Fitting a helical minibinder to a survivin-related apoptosis inhibitor

This site on the survivin-related apoptosis inhibitor from Chironomini midges mixes oily leucines and phenylalanines with charged lysines and glutamates, mostly on helices. A binder has to cover the nonpolar surface while leaving nearby charges either a partner or access to water. The candidate here is a 63-residue minibinder made of two helices joined by a loop.

Target sequence: MPSLDKTNSSNISTGLEKLETLLKTLKLFEEDRVKTFEDWSFSEDEKCSISEMAKAGFCFTGDMSKDDDSATCFVCGKVLDGWENTDDPWIEHQKHSANCQFVKMRRSEDELTVEEFLDLFKHISRQYLTNQYKKKEAVFIEVVQNIREIIKNQQF

Starting binder sequence: MSKAEIVVLILAFIFIEELEKAFKGVDKKKPLKKSDKKIIKKAIRKFIELLKELKKEIEKEEK

Backbone model:
């Protein structure tokens, strides 16, 4: 293994910053997604309320001062806009992103088991990390599995 | 991807695996409760603090 040099140390520091940013911005928890909505047009009595948007995985990523009501799924990254008070956020999510893992689960945070919630966290983290680094997914997964086996066999 | 970036990714995966282990000794069908979410949030916050400390130590070594 080559020793850490000035360039490698700088790359580690940058990687740690990226991971910190992921963890701070992930909006994994429903209540954190609720907090992203500012000046939202619909009340809690309506289908397209802040609560129902957050339950269906949406964060507000628009700007209502510019008539931009864009909402982005915390799992698949799909961006939807043009919301109307009769829109069901789950139906719209499924219609436009049927392959989203959260859509496949079709349950809000409060309906999940601990295991399911941690599996979702793992799924999101894997997608984010894969997208940040231009590598074939299979090669990346294999390296992680090999290192996990080495750690298990050595000292745990 | 650089070797340094691979190490950082491995740290993230190890953290998630250790967090998952914290709950594997409990009923797998256990509903997610407010107390479980607090444990997960606290673990994430502590991990962020450790990342900050590690970054500080690396930058100190470069001086």
């Amino acid at each position: 293994m080559p020793s850490l040099d000035k360039t490698n140390s700088s790359n580690i520091s940058t990687g740690l910053e990226k991971l910190e940013t992921l963890l701070k911005t992930l909006k994994l928890f429903e209540e954190d997604r609720v907090k992203t909505f500012e000046d939202w047009s619909f009340s809690e009595d309506e289908k397209c309320s802040i609560s129902e948007m957050a339950k269906a995985g949406f964060c507000f990523t628009g700007d209502m001062s510019k008539d931009d009501d864009s909402a982005t799924c915390f799992v698949c990254g799909k961006v939807l806009d043009g919301w109307e008070n009769t829109d069901d956020p789950w139906i719209e999510h499924q219609k436009h992103s049927a392959n989203c893992q959260f859509v496949k689960m079709r349950r809000s945070e409060d309906e999940l088991t601990v295991e399911e919630f941690l599996d979702l966290f793992k799924h999101i983290s894997r997608q984010y990390l894969t997208n940040q680094y231009k590598k074939k997914e299979a090669v990346f997964i294999e390296v992680v599995q090999n290192i996990r086996e080495i750690i298990k066999n050595q000292q745990f | 991807m650089s070797k340094a970036e691979i190490v950082v990714l491995i740290l993230a995966f190890i953290f998630i695996e250790e967090l998952e282990k914290a709950f594997k000794g409990v009923d797998k069908k256990k509903p997610l409760k407010k107390s479980d979410k607090k444990i997960i949030k606290k673990a994430i916050r502590k991990f962020i603090e450790l990342l900050k400390e590690l970054k500080k130590e690396i930058e100190k070594e470069e001086k």

Every structure and binding outcome described here comes from computation, and none has been measured. Each trial makes a replacement in the binder and compares it with the running best, which at first is the starting design.

1. What does D36A do in the binder's second helix, where the aspartate rests against target V114? It is predicted to be tolerated, with no real change, so the starting design stays. Alanine only grazes V114. A carboxylate is an indifferent partner for valine, so probably little is given up.

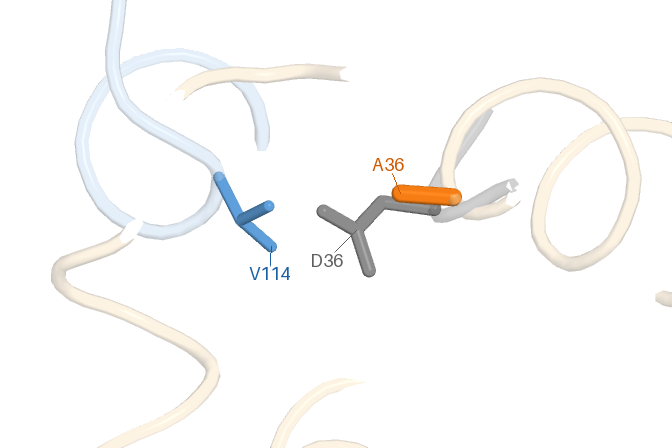
D36A beside target V114, with the old side chain gray, the new one orange and target residues blue. Each close-up shows one of several predicted models, with close polar atoms joined by dashes; the description keeps to bonds found in a majority of the models.

2. Binder P31, in the connecting loop, lightly brushes target L112, T113 and V114; how does P31W fare? The replacement is predicted to be neutral and is not kept. Tryptophan lies against target E111, L112 and T113, while binder S2 gains a hydrogen bond to target N11. These added contacts do not explain the lack of benefit.

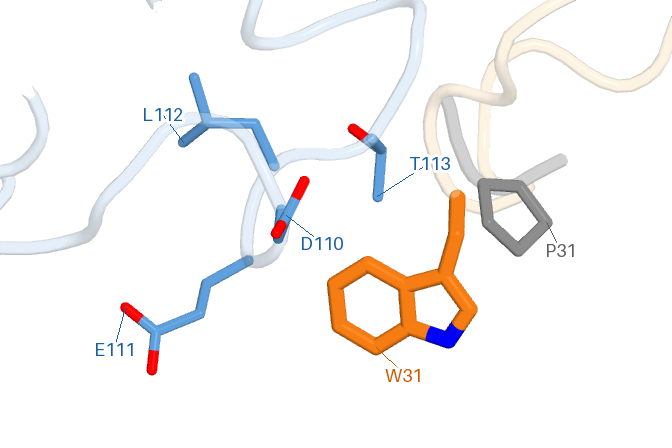
P31W with target D110, E111, L112 and T113.

3. What follows from L54V in the second helix, where leucine has only marginal contact with target L16? This is predicted to be damaging, and leucine stays. The variant cannot be placed reliably on the target, so its contacts are unknown. Valine is shorter and less suited to a helix, and either property could matter.

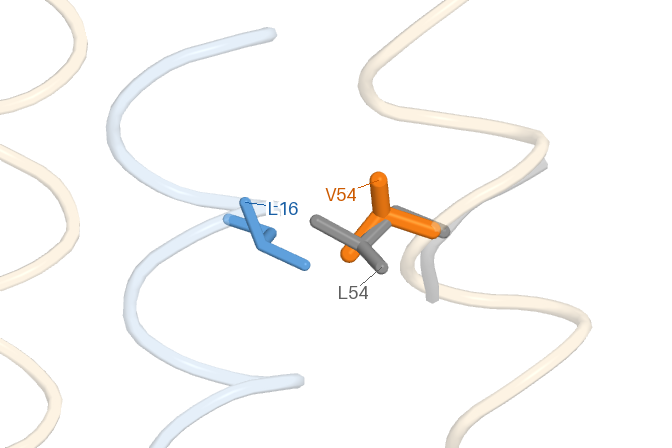
L54V near target L16.

4. Binder K37, in the second helix, lies against target F29 and E109 and forms salt bridges with E109 and D110; what does K37T change? It is predicted to be tolerated, without displacing the running best. Threonine keeps the F29 contact and loses the charge pairs. Those bridges may be worth little in water, although contacts also shift along the first helix.

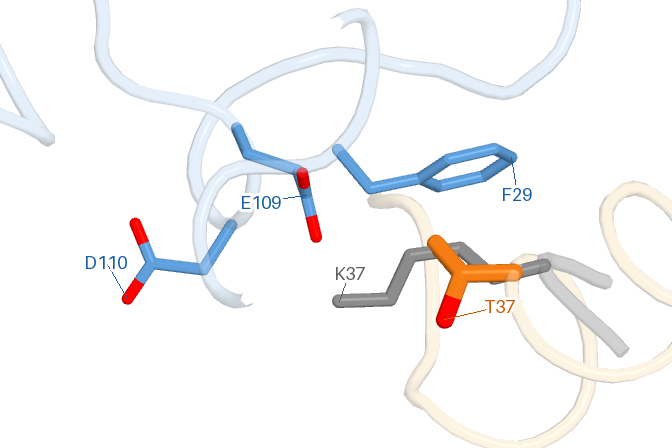
K37T with target F29, E109 and D110.

5. How does the design respond to L19A, which shortens a first-helix leucine touching target L118 and F121? The prediction is essentially unchanged, and leucine is retained. Alanine makes no consistent target contact, which suggests that neighboring binder residues cover this patch well enough.

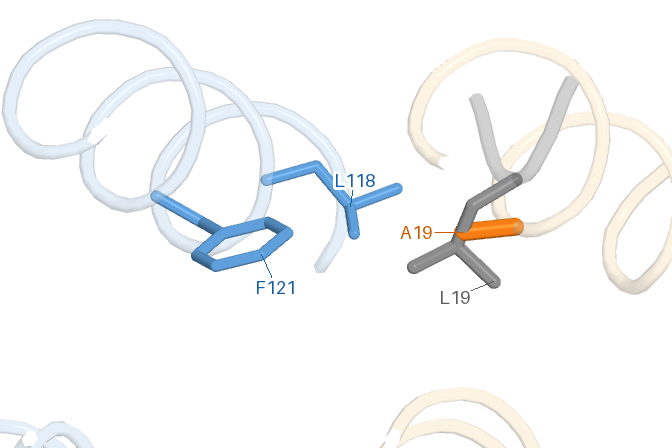
L19A with target L118 and F121.

6. In the second helix, binder K41 leans on target F29 and pairs with target E31; what comes of K41F? The replacement is predicted to be damaging and is dropped. No dependable arrangement of the complex emerges. A phenyl ring might suit F29, but it cannot complement a carboxylate, so the lost charge is a plausible cause.

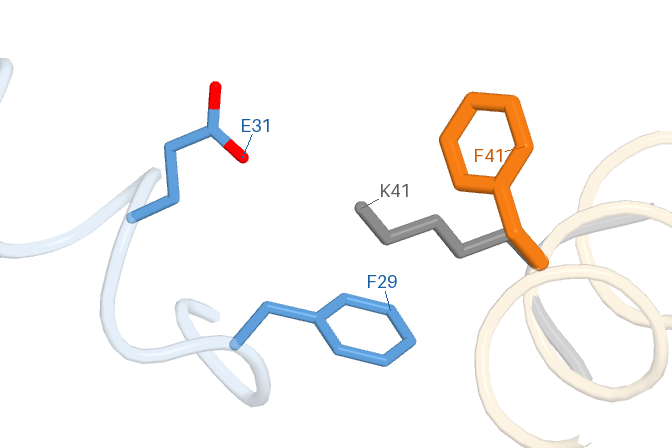
K41F with target F29 and E31.

7. What about K52Y, at a second-helix lysine that touches target E20 but sits near the like charge of target K24? Predicted to be tolerated, it leaves the running best in place. Tyrosine finds no steady partner, though binder I6 now meets target Y133. Any relief from repulsion may be offset by losing the E20 contact.

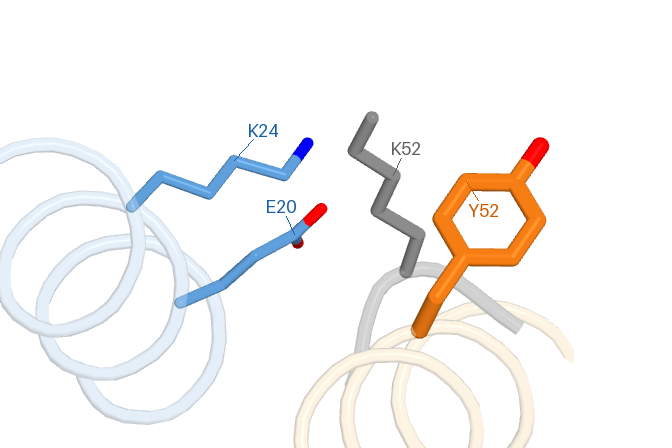
K52Y with target E20 and K24.

8. Binder V8, in the first helix, faces target G15, L16 and L19; what is the effect of V8A? It is predicted to be strongly advantageous and becomes the running best. Alanine still meets G15 and L19, but the binder shifts: its K3 reaches target N11, and its A4 trades target I12 for T14 and K18. Some contact with target L118 and F121 is lost. Glycine lets a neighboring helix approach closely, so a small side chain opposite G15 probably permits a fit that valine obstructs.

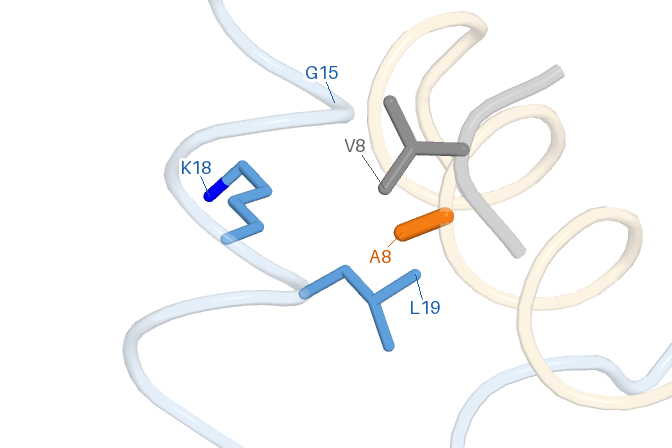
V8A with target G15, K18 and L19, the old binder laid onto the new pose.

9. With A8 in place, what does K55V do to a design in which this second-helix lysine forms a salt bridge with target E17? It is predicted to be severely damaging and is discarded. Valine only skims target G15 and L19, and the binder moves, losing the recently gained contacts of its K3 and A4. The charge pair may help hold the helices in register with the target.

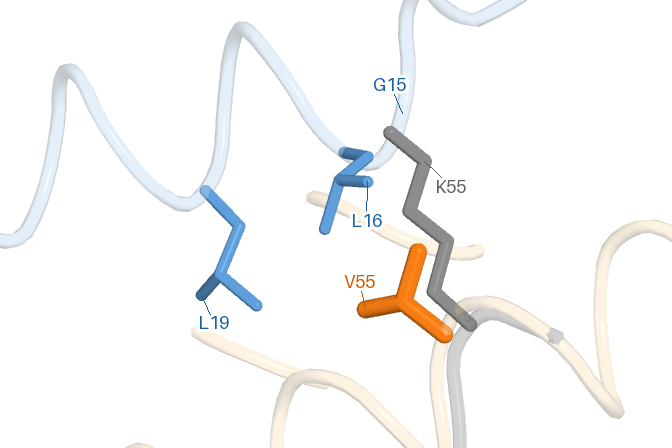
K55V with target G15, L16 and L19, the old binder laid onto the new pose.

10. Binder I44, in the second helix, sits against target F121; how does I44V, shorter by one carbon, compare? The predicted damage is large, so isoleucine remains. Valine scarcely reaches target L23 and F121, and a regained contact between binder L19 and F121 does not compensate. This nonpolar patch seems to need isoleucine's full reach.

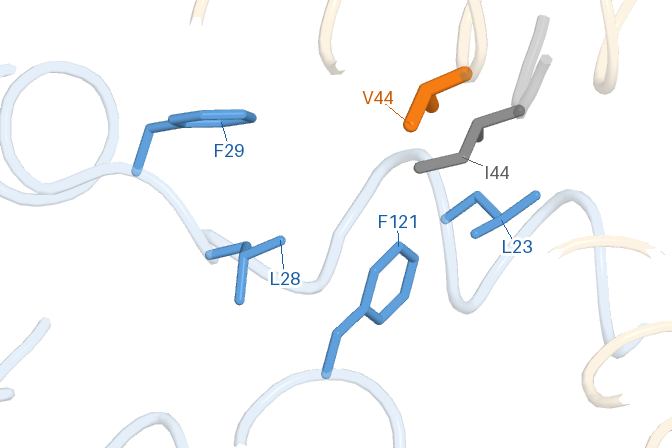
I44V with target L23, L28, F29 and F121.

11. What happens with K55I, which puts a larger hydrocarbon than valine in place of the lysine paired with target E17? It too is predicted to be severely damaging, and lysine stays. The modelled complex is too uncertain to supply contacts. Valine and isoleucine both lack charge and branch close to the backbone, so the lost bridge, a less suitable shape, or both may be responsible.

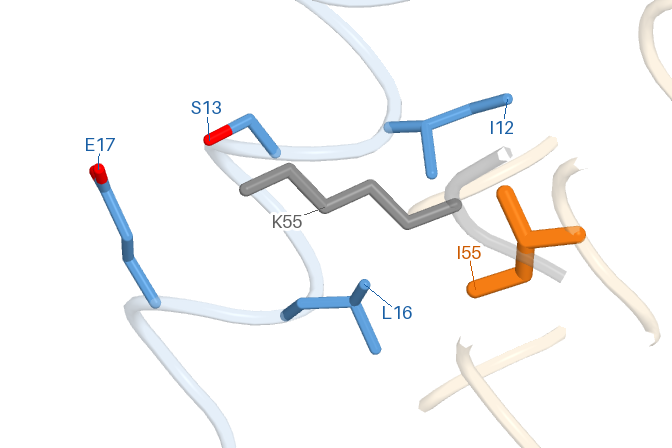
K55I with target I12, S13, L16 and E17.

12. How does K41R fare, given the lysine's contact with target F29 and its bridge to target E31? Arginine is predicted to be tolerated, about level with lysine, and is not adopted. It keeps F29 and bridges to target D32 instead. Set beside K41F, this suggests that positive charge matters more here than the particular acidic partner.

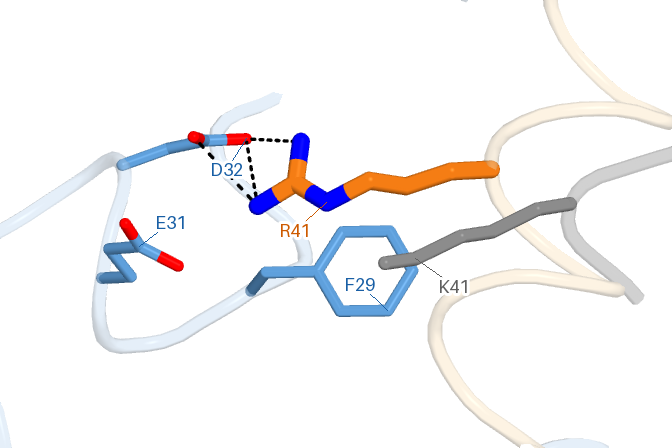
K41R with target F29, E31 and D32.

13. Binder L54 still just grazes target L16; what does L54P bring? Heavy damage is predicted, and the running best stands. No trustworthy placement is found. Proline lacks the backbone hydrogen that a helix uses for bonding, so it probably disrupts the second helix. Both replacements tried here are poorer helix formers than leucine.

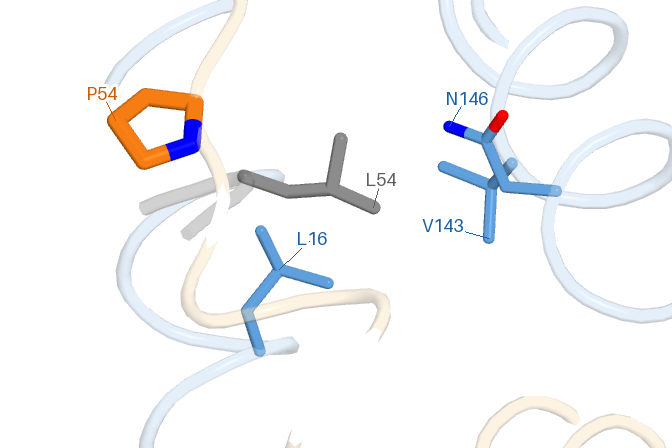
L54P with target L16, V143 and N146, the variant laid onto the earlier design's pose.

14. What is the result of L9K, where the first-helix leucine nestles against target S125 and L129? It is predicted to be highly damaging and is set aside. Lysine makes only glancing contact with target S125 and Q127, and binder F13 loses touch with target R126. The likely cost is replacing nonpolar cover for L129 with a charge that has no acidic partner.

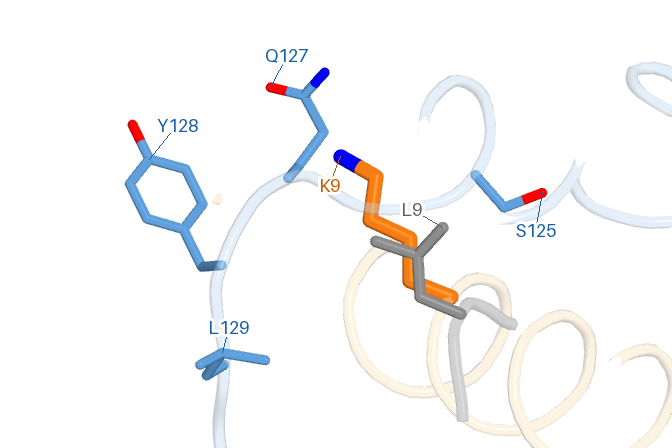
L9K with target S125, Q127, Y128 and L129.

15. Binder A4, early in the first helix, touches target T14 and K18; how does A4Q turn out? The replacement is predicted to be damaging, so alanine is kept. Glutamine retains both neighbors and adds a hydrogen bond to target N11, so the contacts do not explain the decline. Confining a long polar side chain may cost more than the bond returns.

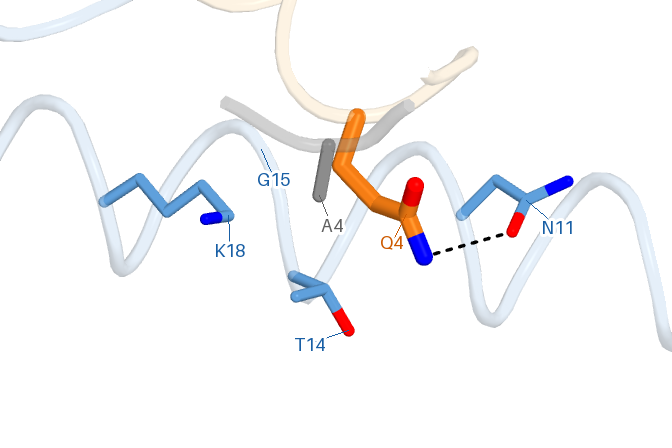
A4Q with target N11, T14, G15 and K18.

16. What does I16F do in the first helix, where isoleucine meets target L118, F121 and K122? It is predicted to be advantageous by a wide margin and joins V8A in the running best. Phenylalanine lies against target F121, K122 and S125. Binder A8, L9 and L11 gain contacts with target K18, T130 and L16 respectively, while some others lapse, including binder F13 with target R126. The broad ring probably fits well between the aromatic F121 and the hydrocarbon stem of K122, helping to seat the whole helix.

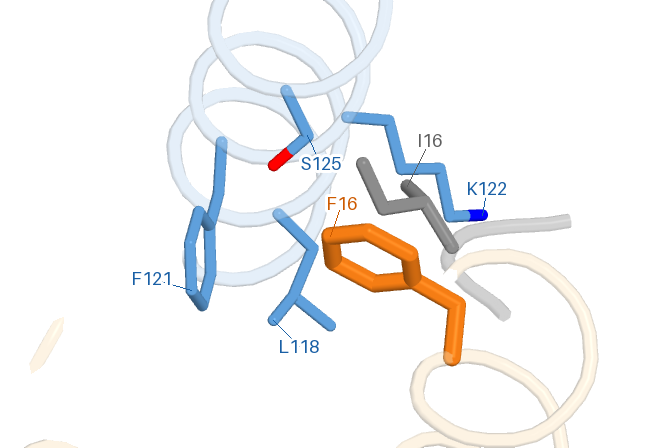
I16F with target L118, F121, K122 and S125.

17. Binder E5, in the first helix, now only brushes target K18, L129 and T130; what follows from E5D? The shorter acid is predicted to be neutral and is not carried forward. Aspartate forms a salt bridge with K18, but competition from water may leave that pairing little net value.

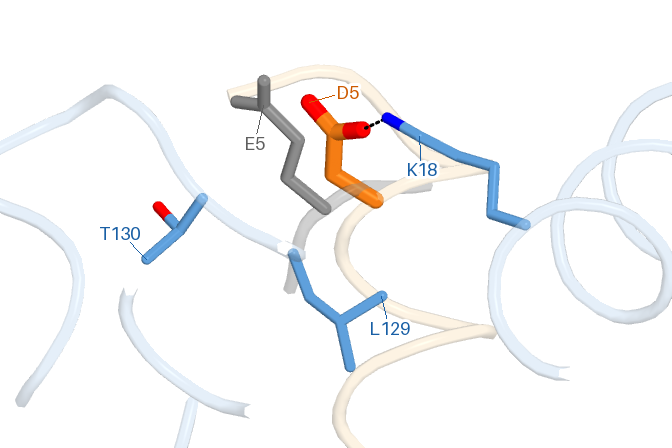
E5D with target K18, L129 and T130.

18. How does F13E fare at a first-helix position whose ring now has no consistent target contact? It is predicted to be tolerated, and the running best is unchanged. Glutamate pairs with target R126. That such different side chains perform alike suggests that this position contributes little.

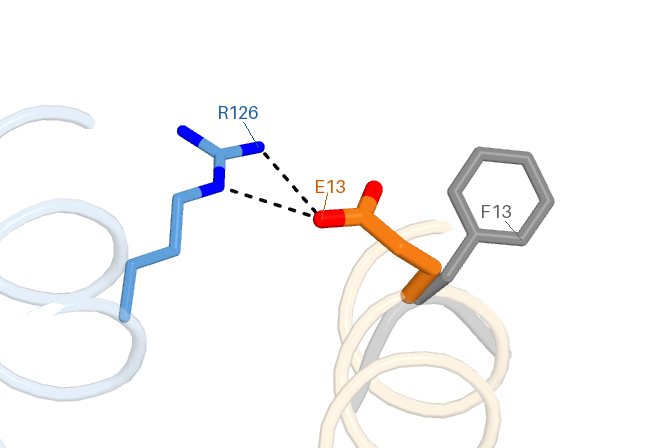
F13E with target R126.

The best design overall is V8A/I16F, predicted to be far better than the start, with a confidently modelled interface.

Final binder sequence: MSKAEIVALILAFIFFEELEKAFKGVDKKKPLKKSDKKIIKKAIRKFIELLKELKKEIEKEEK

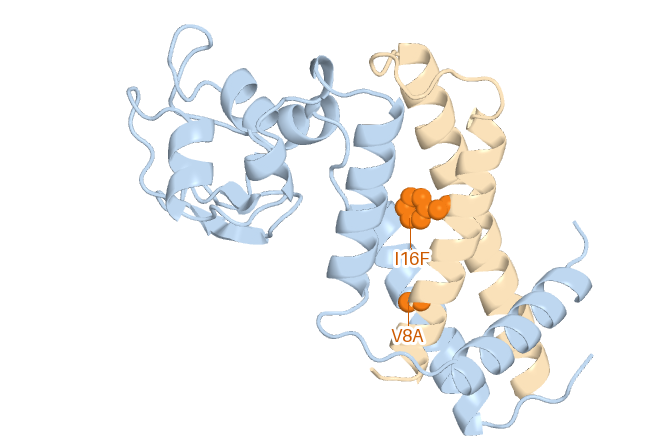
The whole final complex, with the target pale blue, the binder pale orange and the side chains that differ from the start as orange spheres.

Against this target, the predictions favor a nonpolar face whose side chains are sized to their surroundings. On the binder's first helix, that means a small alanine at position 8 opposite target G15, leucine at 9 against target L129, and phenylalanine at 16 beside target F121 and K122, with alanine preferred to glutamine at 4. On the second helix, they favor isoleucine at 44 against target L23 and F121, and leucine at 54, which in the final model meets target L16, I150 and I151.

Positive charge is favored at binder position 41, as lysine or arginine, and lysine is favored at 55. Their partners can vary: in the final model, binder K55 pairs with target E20, and binder K41 keeps only its contact with target F29. The predictions argue against hydrophobic replacements for these lysines, lysine at 9, a shorter side chain at 44 and poor helix formers at 54. Added loop bulk at 31 and new salt bridges at 5 or 13 bring no predicted gain.